The target is bS6, a protein of the small ribosomal subunit from Methylibium petroleiphilum. The site is a stretch of beta sheet with its neighboring loops and helices, where exposed hydrophobic side chains lie among charged ones.

Target sequence: MRHYEIVLLIHPDQSEQVPAMLERYKGLVTAAGGKVHRVEDWGRRQLAYLINKLAKAHYLCLNIECSKETLLELETGFKFNDAVLRHLTVVKSKAETAPSIMMKAVEREESRKAPQPQEAAA

The binder is an antibody Fv with a heavy chain (HC) and a light chain (LC).

Starting design: VH: EVQLVESGGGLVQPGGSLRLSCAASGFEDDDFTRHWVRQAPGKGLEWVASIATGIPMVSYADSVKGRFTISADTSKNTAYLQMNSLRAEDTAVYYCARLMGLYYTGDDDELDPYWGQGTLVTVSS VL: DIQMTQSPSSLSASVGDRVTITCRASQSFKMDQAWYQQKPGKAPKLLIYSGSSLYSGVPSRFSGSRSGTDFTLTISSLQPEDFATYYCQQYELFEGTFGQGTKVEIK

A model of the two together, with the target as the first chain:
């Protein structure tokens, strides 16, 4: 069992599917004896550059504890799901349970509307 | 195995611009993270900017927001730092790096840090 | 904004001494931390990652530990080649903030 952080980019037109997708992925982890330590929904965000001519994506961040086999099953599902544009997996040394710096920035943006040209345009 | 080489440093007047490049060789990753870290003469390390190409996100230190832009060309394994509106306090050696534990993909044996040699940027009248 | 406060800013010690450098994170939500060694005119080298894991090829006299938001680098028996400046770093996905450094001088 190892700790992983997975950032998922979901097609912006599929945002209503996110709750169902999250339940499926969490279920896959827990059914295999793993744990889900943190789930963050960063919402639809401007991409730093275009992906498939899209300017936005719905960002999710999952912090899980699972076997390599479970991770490979998840990643295979990401690759064959057209709603998943990209993913990135990082090995972590510990369970991440506190809000990320990104989640704090998202929360601040929701309470305050301000342009984010460096984070959106670069 | 992996080598990062910075280029584009030099002497520039305040208010000027420079573009730094960070070319990677020996890399096999389709997507990457890169960081720019600077060190003013006789001073400590200061993180400047980061890019994660796979999810594409960028982040900047407060000291450079609005003036610097990090970018990448993944087909060339090259990251860039566009520095505009340069100030005397931007004078430093600029390192390009892949830092341990900030970002990687795949197996444990793919998580090695690498630093380039640095390129000097001097901002003076 | 996470701040890393490193102490002491400099120290002098003799070969064979035990040296301890501390670094405090301003907030507890960053869990991963690294230590770097930098010699004059060279790029930094990684010593410790994930708070306490020794990087490959680093001598075992180096160790890292954590107590809450305090992170410690220990050199158990200082050697002449350990003259350098040491930096702590907090890191997560998109950022890597450094402490201000500790210069270790050998008497």
């Amino acid at each position: 069992m190892r700790h992983y952080e997975i950032v998922l980019l979901i097609h912006p037109d599929q945002s209503e599917q996110v709750p169902a997708m999250l339940e499926r992925y969490k279920g896959l982890v827990t059914a295999a004896g793993g744990k889900v330590h943190r789930v963050e929904d960063w919402g639809r965000r401007q991409l730093a550059y275009l992906i498939n001519k899209l300017a936005k994506a719905h960002y999710l961040c999952l912090n899980i504890e699972c076997s390599k086999e479970t991770l490979l099953e998840l990643e295979t599902g990401f690759k064959f799901n057209d709603a998943v544009l990209r993913h990135l997996t990082v090995v972590k040394s510990k369970a991440e349970t506190a809000p990320s710096i990104m989640m704090k920035a998202v929360e601040r943006e929701e309470s305050r509307k301000a342009p984010q040209p460096q984070e959106a345009a670069a | 195995e992996v080598q990062l080489v910075e280029s584009g440093g030099g002497l520039v007047q305040p208010g000027g611009s420079l573009r730094l490049s960070c070319a990677a060789s020996g890399f096999e990753d389709d997507d990457f993270t890169r960081h720019w870290v600077r060190q003013a003469p006789g001073k400590g390390l200061e993180w400047v900017a980061s890019i994660a190409t796979g999810i594409p996100m960028v982040s900047y230190a407060d000291s450079v927001k609005g003036r610097f832009t990090i970018s990448a060309d993944t087909s060339k394994n090259t990251a860039y730092l566009q520095m505009n509106s340069l100030r005397a306090e931007d004078t430093a050696v600029y390192y390009c790096a892949r830092l341990m534990g900030l970002y990687y993909t795949g197996d444990d044996d793919e998580l090695d840090p690498y630093w380039g040699q640095g390129t000097l940027v001097t901002v003076s009248s | 904004d996470i701040q890393m406060t490193q102490s002491p800013s400099s120290l002098s010690a003799s070969v064979g001494d035990r040296v301890t450098i501390t670094c405090r994170a301003s907030q507890s939500f960053k869990m991963d931390q690294a230590w770097y060694q930098q010699k004059p005119g060279k790029a930094p080298k990684l010593l410790i990652y994930s708070g306490s894991s020794l990087y490959s090829g680093v001598p075992s006299r180096f160790s890292g530990s954590r107590s809450g938001t305090d992170f410690t680098l220990t050199i158990s028996s200082l050697q002449p080649e350990d003259f350098a400046t040491y930096y702590c770093q907090q890191y997560e996905l998109f950022e890597g903030t450094f402490g201000q450094g500790t210069k270790v001088e050998i008497k």

Every structure and every effect on binding described here is computed by a predictive model, not measured. Numbering runs sequentially along each chain, without an antibody scheme. Binder residues carry HC or LC, and unlabeled residues belong to the target. Each mutant is made from the parent, meaning the best design so far, and compared with it.

We begin with HC Thr53Arg in CDR-H2, where the threonine's backbone hydrogen-bonds to Tyr49. The edit is predicted to be very harmful. No reliable bound structure emerges, so we can only infer that a long, charged side chain fits poorly where the loop approaches the target.

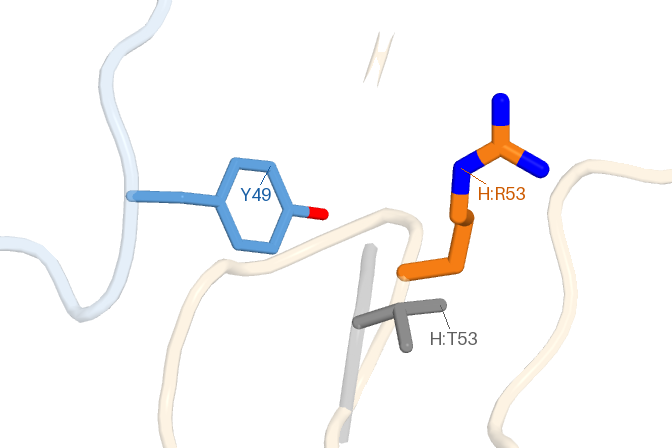
HC Thr53Arg near Tyr49, with the old side chain in gray, the new one in orange and target residues in blue. The close-ups each come from a single predicted structure, whose polar contacts are dashed; the description keeps to bonds found in a majority of the models.

HC Ile55Arg changes a residue of the same loop that rests on Val7, Leu9 and Leu88 and hydrogen-bonds through its backbone to Tyr59. Computed binding goes down sharply, and the binder cannot be placed with confidence. Those three aliphatic residues form a hydrophobic patch on the sheet, where burying a charge is probably costly.

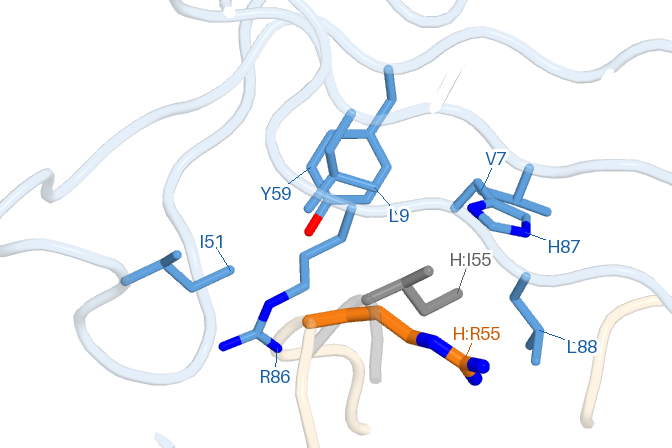
HC Ile55Arg laid onto the parent's pose, with Val7, Leu9, Tyr59 and Leu88.

The next mutant combines HC Ile55Gln, HC Tyr104Leu, LC Met31Ile and LC Ser50His. HC Ile55 covers the hydrophobic patch, and HC Tyr104 in CDR-H3 lies against Val90 and Val91. LC Met31 in CDR-L1 and LC Ser50 in CDR-L2 only graze Lys94 and Ser93, respectively. The set is expected to hurt badly and gives no dependable pose. A polar amide on the patch is a plausible cause, but no edit is isolated.

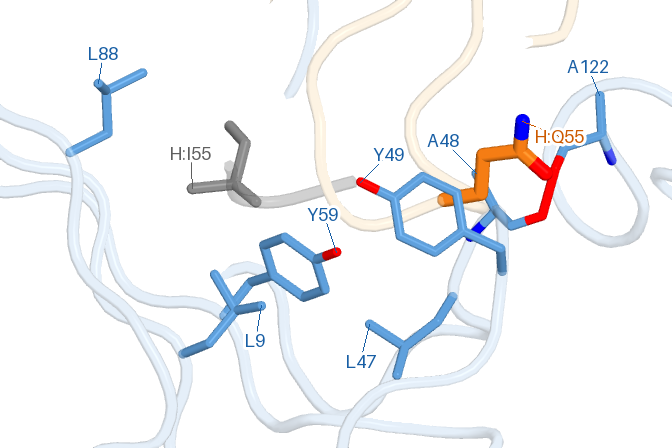
HC Ile55Gln laid onto the parent's pose, with Leu9, Tyr49, Tyr59 and Leu88.

LC Ser50Thr adds a methyl group to the serine that brushes Ser93. It is predicted to be harmless, with no clear gain. The threonine fits against Ser93 and LC Asp32 gains a hydrogen bond to that residue's backbone, while HC Tyr104 loses Val90. These small changes may cancel, and the parent stays.

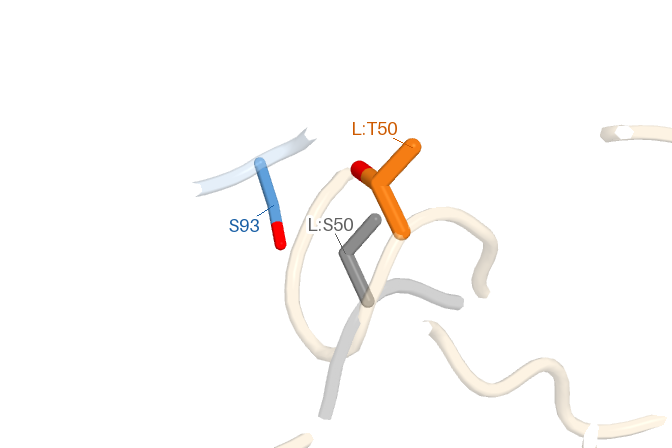
LC Ser50Thr beside Ser93.

HC Asp107Thr removes a CDR-H3 charge that only just reaches Lys68. Computed binding is about the same, and the edit is not kept. The threonine has no lasting contact, and a few contacts elsewhere drop away. The aspartate apparently contributes little.

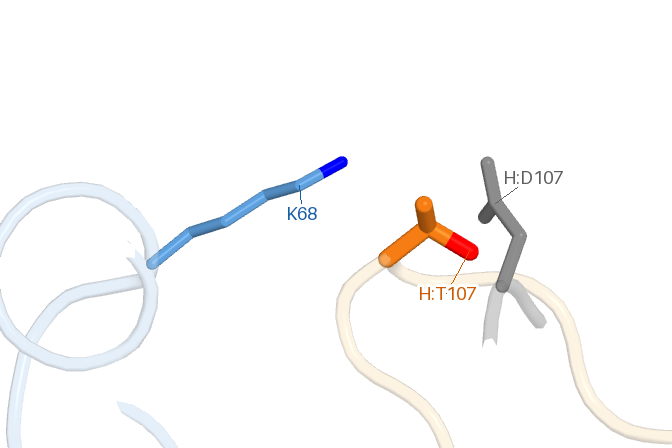
HC Asp107Thr near Lys68, with the parent laid onto the mutant's pose.

Now consider HC Ile55Thr with HC Val58Tyr. In the parent, the isoleucine sits on Val7, Leu9 and Leu88, and the valine on Ala48. The pair is predicted to be very harmful, leaving the bound arrangement uncertain. Threonine may be too small and polar for the patch, tyrosine may crowd Ala48, or both.

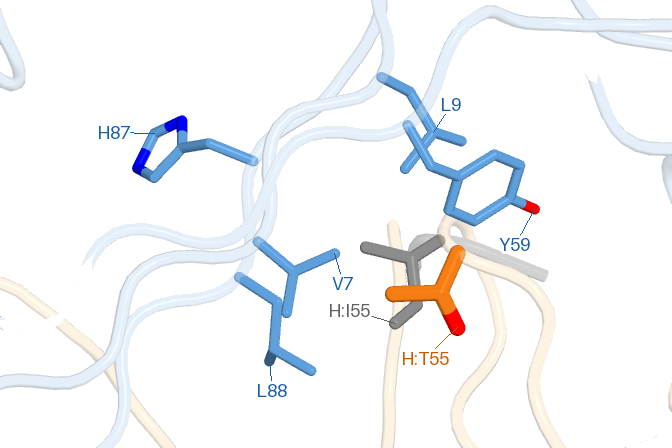
HC Ile55Thr with Val7, Leu9, Tyr59, His87 and Leu88.

LC Ser50Leu puts a larger, nonpolar side chain in place of the serine that skims Ser93. Computed binding goes up, and this mutant becomes the parent. The leucine lies along Val91, Lys92 and Ser93. The binder also shifts, bringing HC Met57 onto Trp42 and giving LC Asp32 more contact with Lys92 and Ser93, although HC Tyr104 leaves Val90 and LC Glu92 loses its hydrogen bond to the Ile101 backbone. Leucine probably reaches nonpolar surface that serine and threonine are too short to cover.

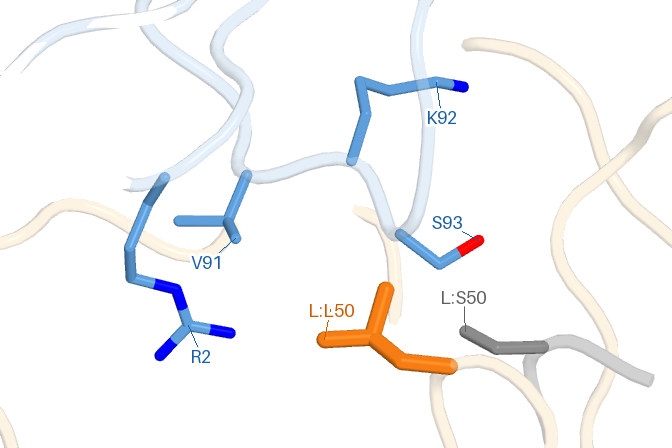
LC Ser50Leu with Arg2, Val91, Lys92 and Ser93.

Another mutant joins HC Thr53Tyr, HC Thr105Ser, HC Gly106Pro and LC Asp32Phe. HC Thr53 bonds through its backbone to Tyr49, while in CDR-H3, HC Thr105 rests on Leu71 and HC Gly106 grazes Lys68. LC Asp32 in CDR-L1 lies near the like charge of Glu96, but forms a salt bridge with Lys92 and hydrogen bonds with Ser93. Together the edits are expected to hurt greatly. No trustworthy complex is predicted. Phenylalanine cannot replace the aspartate's polar bonds, though the bulky tyrosine or the rigid proline could also be responsible.

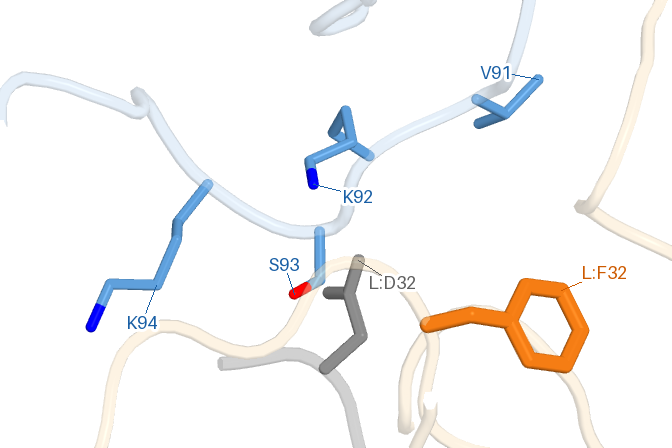
LC Asp32Phe with Val91, Lys92, Ser93 and Lys94.

HC Thr105Ser is next paired with HC Pro113Val, also in CDR-H3. The threonine touches Leu71, and the proline has no stable target contact. This pair is predicted to be harmless, and the parent is unchanged. The serine lightly meets Leu71 and Glu75, and the valine finds no partner. Elsewhere, LC Met31 gains Ile101 and HC Met57 loses Trp42. The serine alone is therefore unlikely to explain the previous loss.

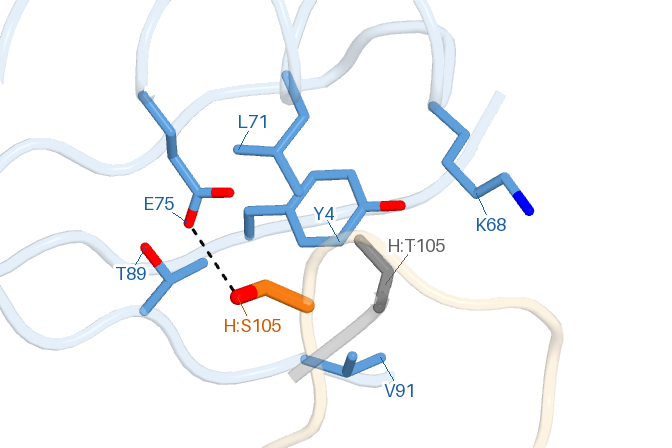
HC Thr105Ser with Lys68, Leu71, Glu75 and Thr89.

HC Ala52Val and HC Gly54Ala enlarge two small CDR-H2 residues. The original alanine makes no steady contact, and the glycine brushes Tyr49 and Arg86. The pair is predicted to be helpful, and both edits pass into the parent. HC Val52 just reaches Leu88, and the backbones of HC Thr53 and HC Ala54 hydrogen-bond to Arg86. HC Tyr104 also meets Leu71, and HC Asp109 forms a salt bridge with Arg2. Slightly more bulk may steady the loop, though we cannot divide the credit between the edits.

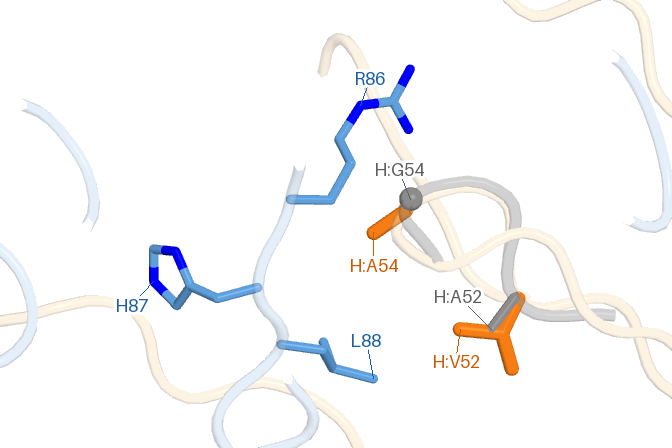
HC Gly54Ala and HC Ala52Val with Arg86, His87 and Leu88.

LC Glu92Asp shortens a CDR-L3 side chain that leans on Ile101. Computed binding hardly moves, so the parent stays. The aspartate has only a glancing contact with Lys92, which suggests that the packing against Ile101 is dispensable.

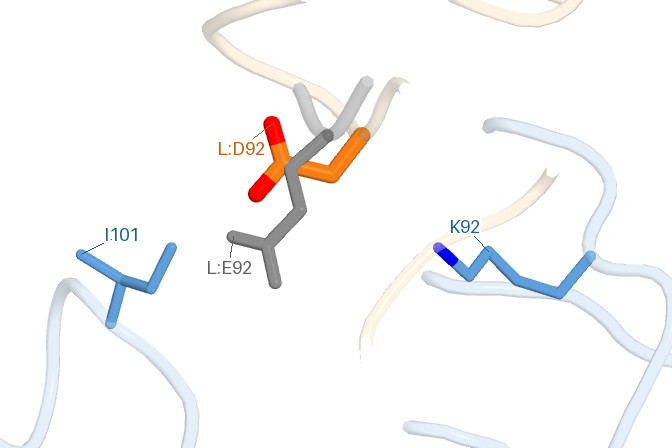
LC Glu92Asp with the target's Lys92 and Ile101.

Take HC Ile55Leu, HC Pro56Ala, LC Lys30Asn and LC Glu92Asp together. The isoleucine occupies the hydrophobic patch, and the adjacent proline lies against Leu47, Tyr49 and Ile51. The lysine in CDR-L1 skims Lys94 and Glu96, and the glutamate touches Ile101. The combination is expected to help, and all four edits are carried forward.

HC Leu55 keeps the patch contacts and the backbone bond to Tyr59. HC Ala56 keeps the proline's packing and adds a backbone hydrogen bond with Ala48. LC Asn30 hydrogen-bonds to Arg38 and the Pro99 backbone, bonds through its own backbone to Lys92 and Glu96, and rests on Ser100. LC Asp92 only brushes Ile101, and HC Met57 loses Trp42. The gain could come from the new polar network or a better seated CDR-H2. LC Glu92Asp, neutral on its own, is the least likely source.

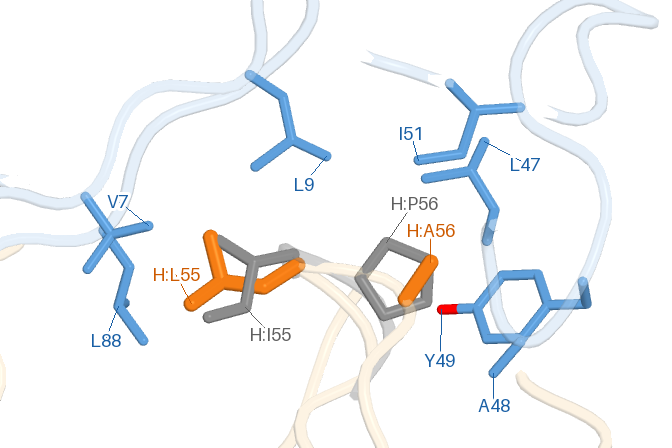
HC Ile55Leu and HC Pro56Ala with Val7, Leu9, Leu47, Ala48, Tyr49, Ile51 and Leu88.

The next mutant carries HC Ala54Gly, HC Leu102Val, HC Tyr104Asp and LC Asn30Ser. In the parent, the alanine's backbone bonds to Arg86, the CDR-H3 leucine grazes Thr89 and Val90, the tyrosine pairs backbones with Thr89, and the asparagine holds the network around Arg38. The set is predicted to be harmless but is not adopted. HC Gly54 still bonds to Arg86, HC Val102 stays in light contact, HC Asp104 disengages, and LC Ser30 bonds to Arg38 and Glu96. Other bonds to Arg86 are lost, perhaps offset by new packing from HC Glu110 and LC Phe29. None of the four replaced side chains appears essential.

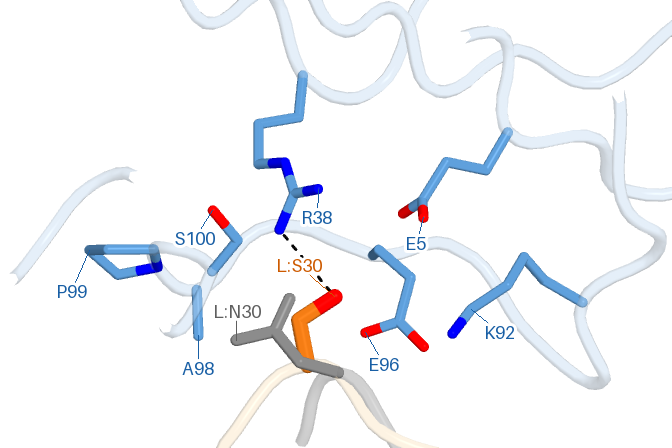
LC Asn30Ser with Arg38, Lys92, Glu96, Pro99 and Ser100.

HC Thr53Ser comes with LC Ser52Asp. The threonine's backbone now bonds to both Tyr49 and Arg86, while the CDR-L2 serine has no regular partner. Computed binding holds level, and the parent stays. HC Ser53 keeps only the Tyr49 bond, LC Asp52 makes no steady contact, and HC Asp31 loses its salt bridge with Arg86. Set beside the arginine and tyrosine mutants, this suggests that HC position 53 needs to stay small.

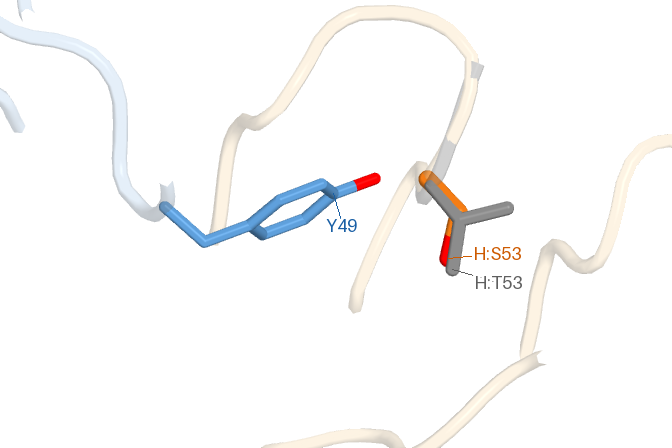
HC Thr53Ser beside Tyr49.

HC Tyr104Trp enlarges the aromatic residue whose backbone pairs with Thr89. It is expected neither to help nor to hurt, and is not kept. The tryptophan lies against Thr89 without the hydrogen bond, perhaps an even trade.

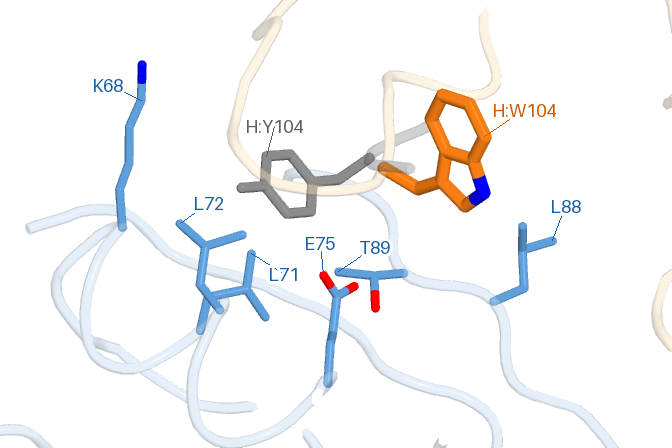
HC Tyr104Trp with Leu71, Leu72, Glu75, Leu88 and Thr89.

LC Gly96Ser adds a side chain at a CDR-L3 position with no persistent target contact. Computed binding is essentially unchanged, as is the parent. HC Tyr104 gains contact with Leu88, but the serine itself engages nothing, which probably explains the lack of effect.

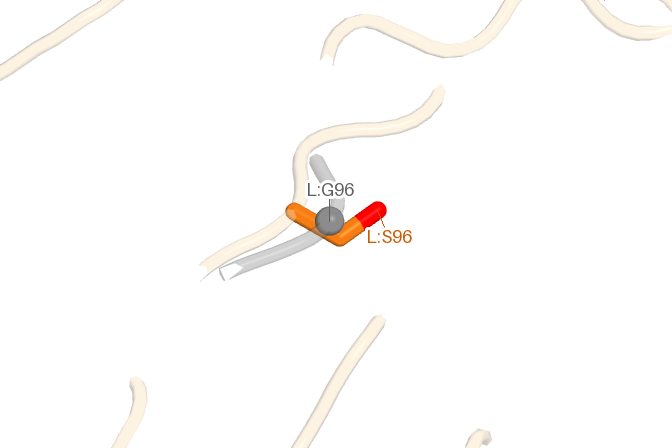
LC Gly96Ser, with no target residue close enough to draw.

HC Tyr103Glu replaces a CDR-H3 ring that lightly touches Leu88, Thr89 and Val90. The edit is predicted to be harmless, without a gain, and is left out. The glutamate rests against Leu88, presumably through its methylene groups while its charge stays in water.

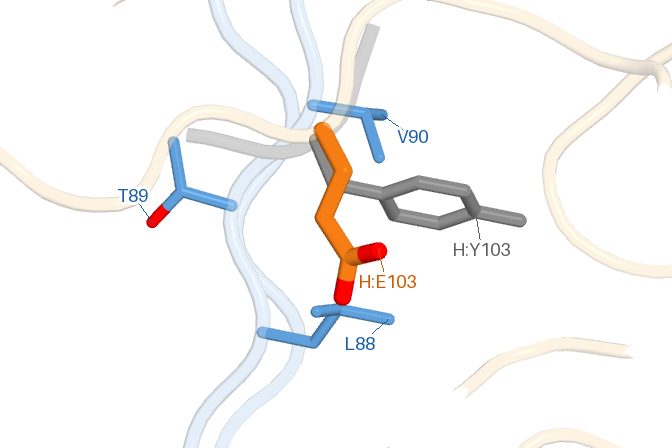
HC Tyr103Glu with Leu88, Thr89 and Val90.

The best design therefore carries HC Ala52Val, HC Gly54Ala, HC Ile55Leu, HC Pro56Ala, LC Lys30Asn, LC Ser50Leu and LC Glu92Asp. Its computed binding is far better than that of the start, and its interface is predicted with confidence.

Final design: VH: EVQLVESGGGLVQPGGSLRLSCAASGFEDDDFTRHWVRQAPGKGLEWVASIVTALAMVSYADSVKGRFTISADTSKNTAYLQMNSLRAEDTAVYYCARLMGLYYTGDDDELDPYWGQGTLVTVSS VL: DIQMTQSPSSLSASVGDRVTITCRASQSFNMDQAWYQQKPGKAPKLLIYLGSSLYSGVPSRFSGSRSGTDFTLTISSLQPEDFATYYCQQYDLFEGTFGQGTKVEIK

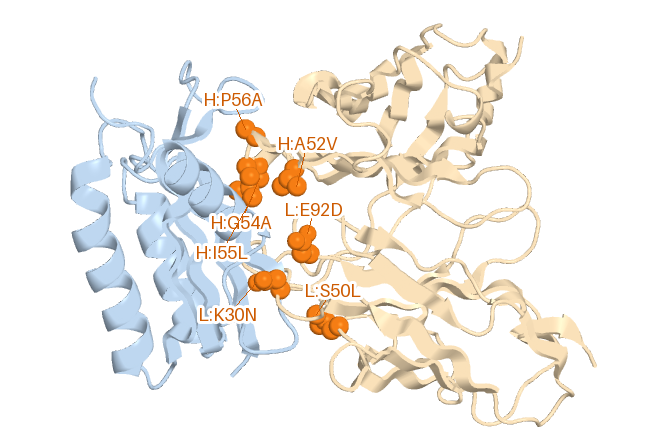
The final complex, with the target in pale blue, the binder in pale orange and the side chains that differ from the start as orange spheres.

What does this target want from a binder? The predictions favor a close-fitting CDR-H2 with leucine or isoleucine at HC 55, covering Val7, Leu9 and Leu88. Around that anchor they favor compact residues: valine at HC 52, threonine or serine at HC 53, alanine or glycine at HC 54, and alanine or proline at HC 56. Here the loop's backbone supplies the hydrogen bonds, reaching Ala48, Tyr49, Tyr59 and Arg86.

On the light chain, they favor leucine at LC 50 against Val91 through Ser93, the only gain traced to a single edit. Beside it they favor short polar side chains, with aspartate at LC 32 for Lys92 and Ser93, and asparagine or serine at LC 30 for Arg38 and Glu96, although this evidence comes from combined edits. Much of CDR-H3 tolerates substitution without a predicted gain.

The clearest thing to avoid is arginine at HC 53 or HC 55. Other polar residues at HC 55, tyrosine at HC 53 or HC 58, and phenylalanine at LC 32 also deserve caution, since each appears only in combinations predicted to be very harmful.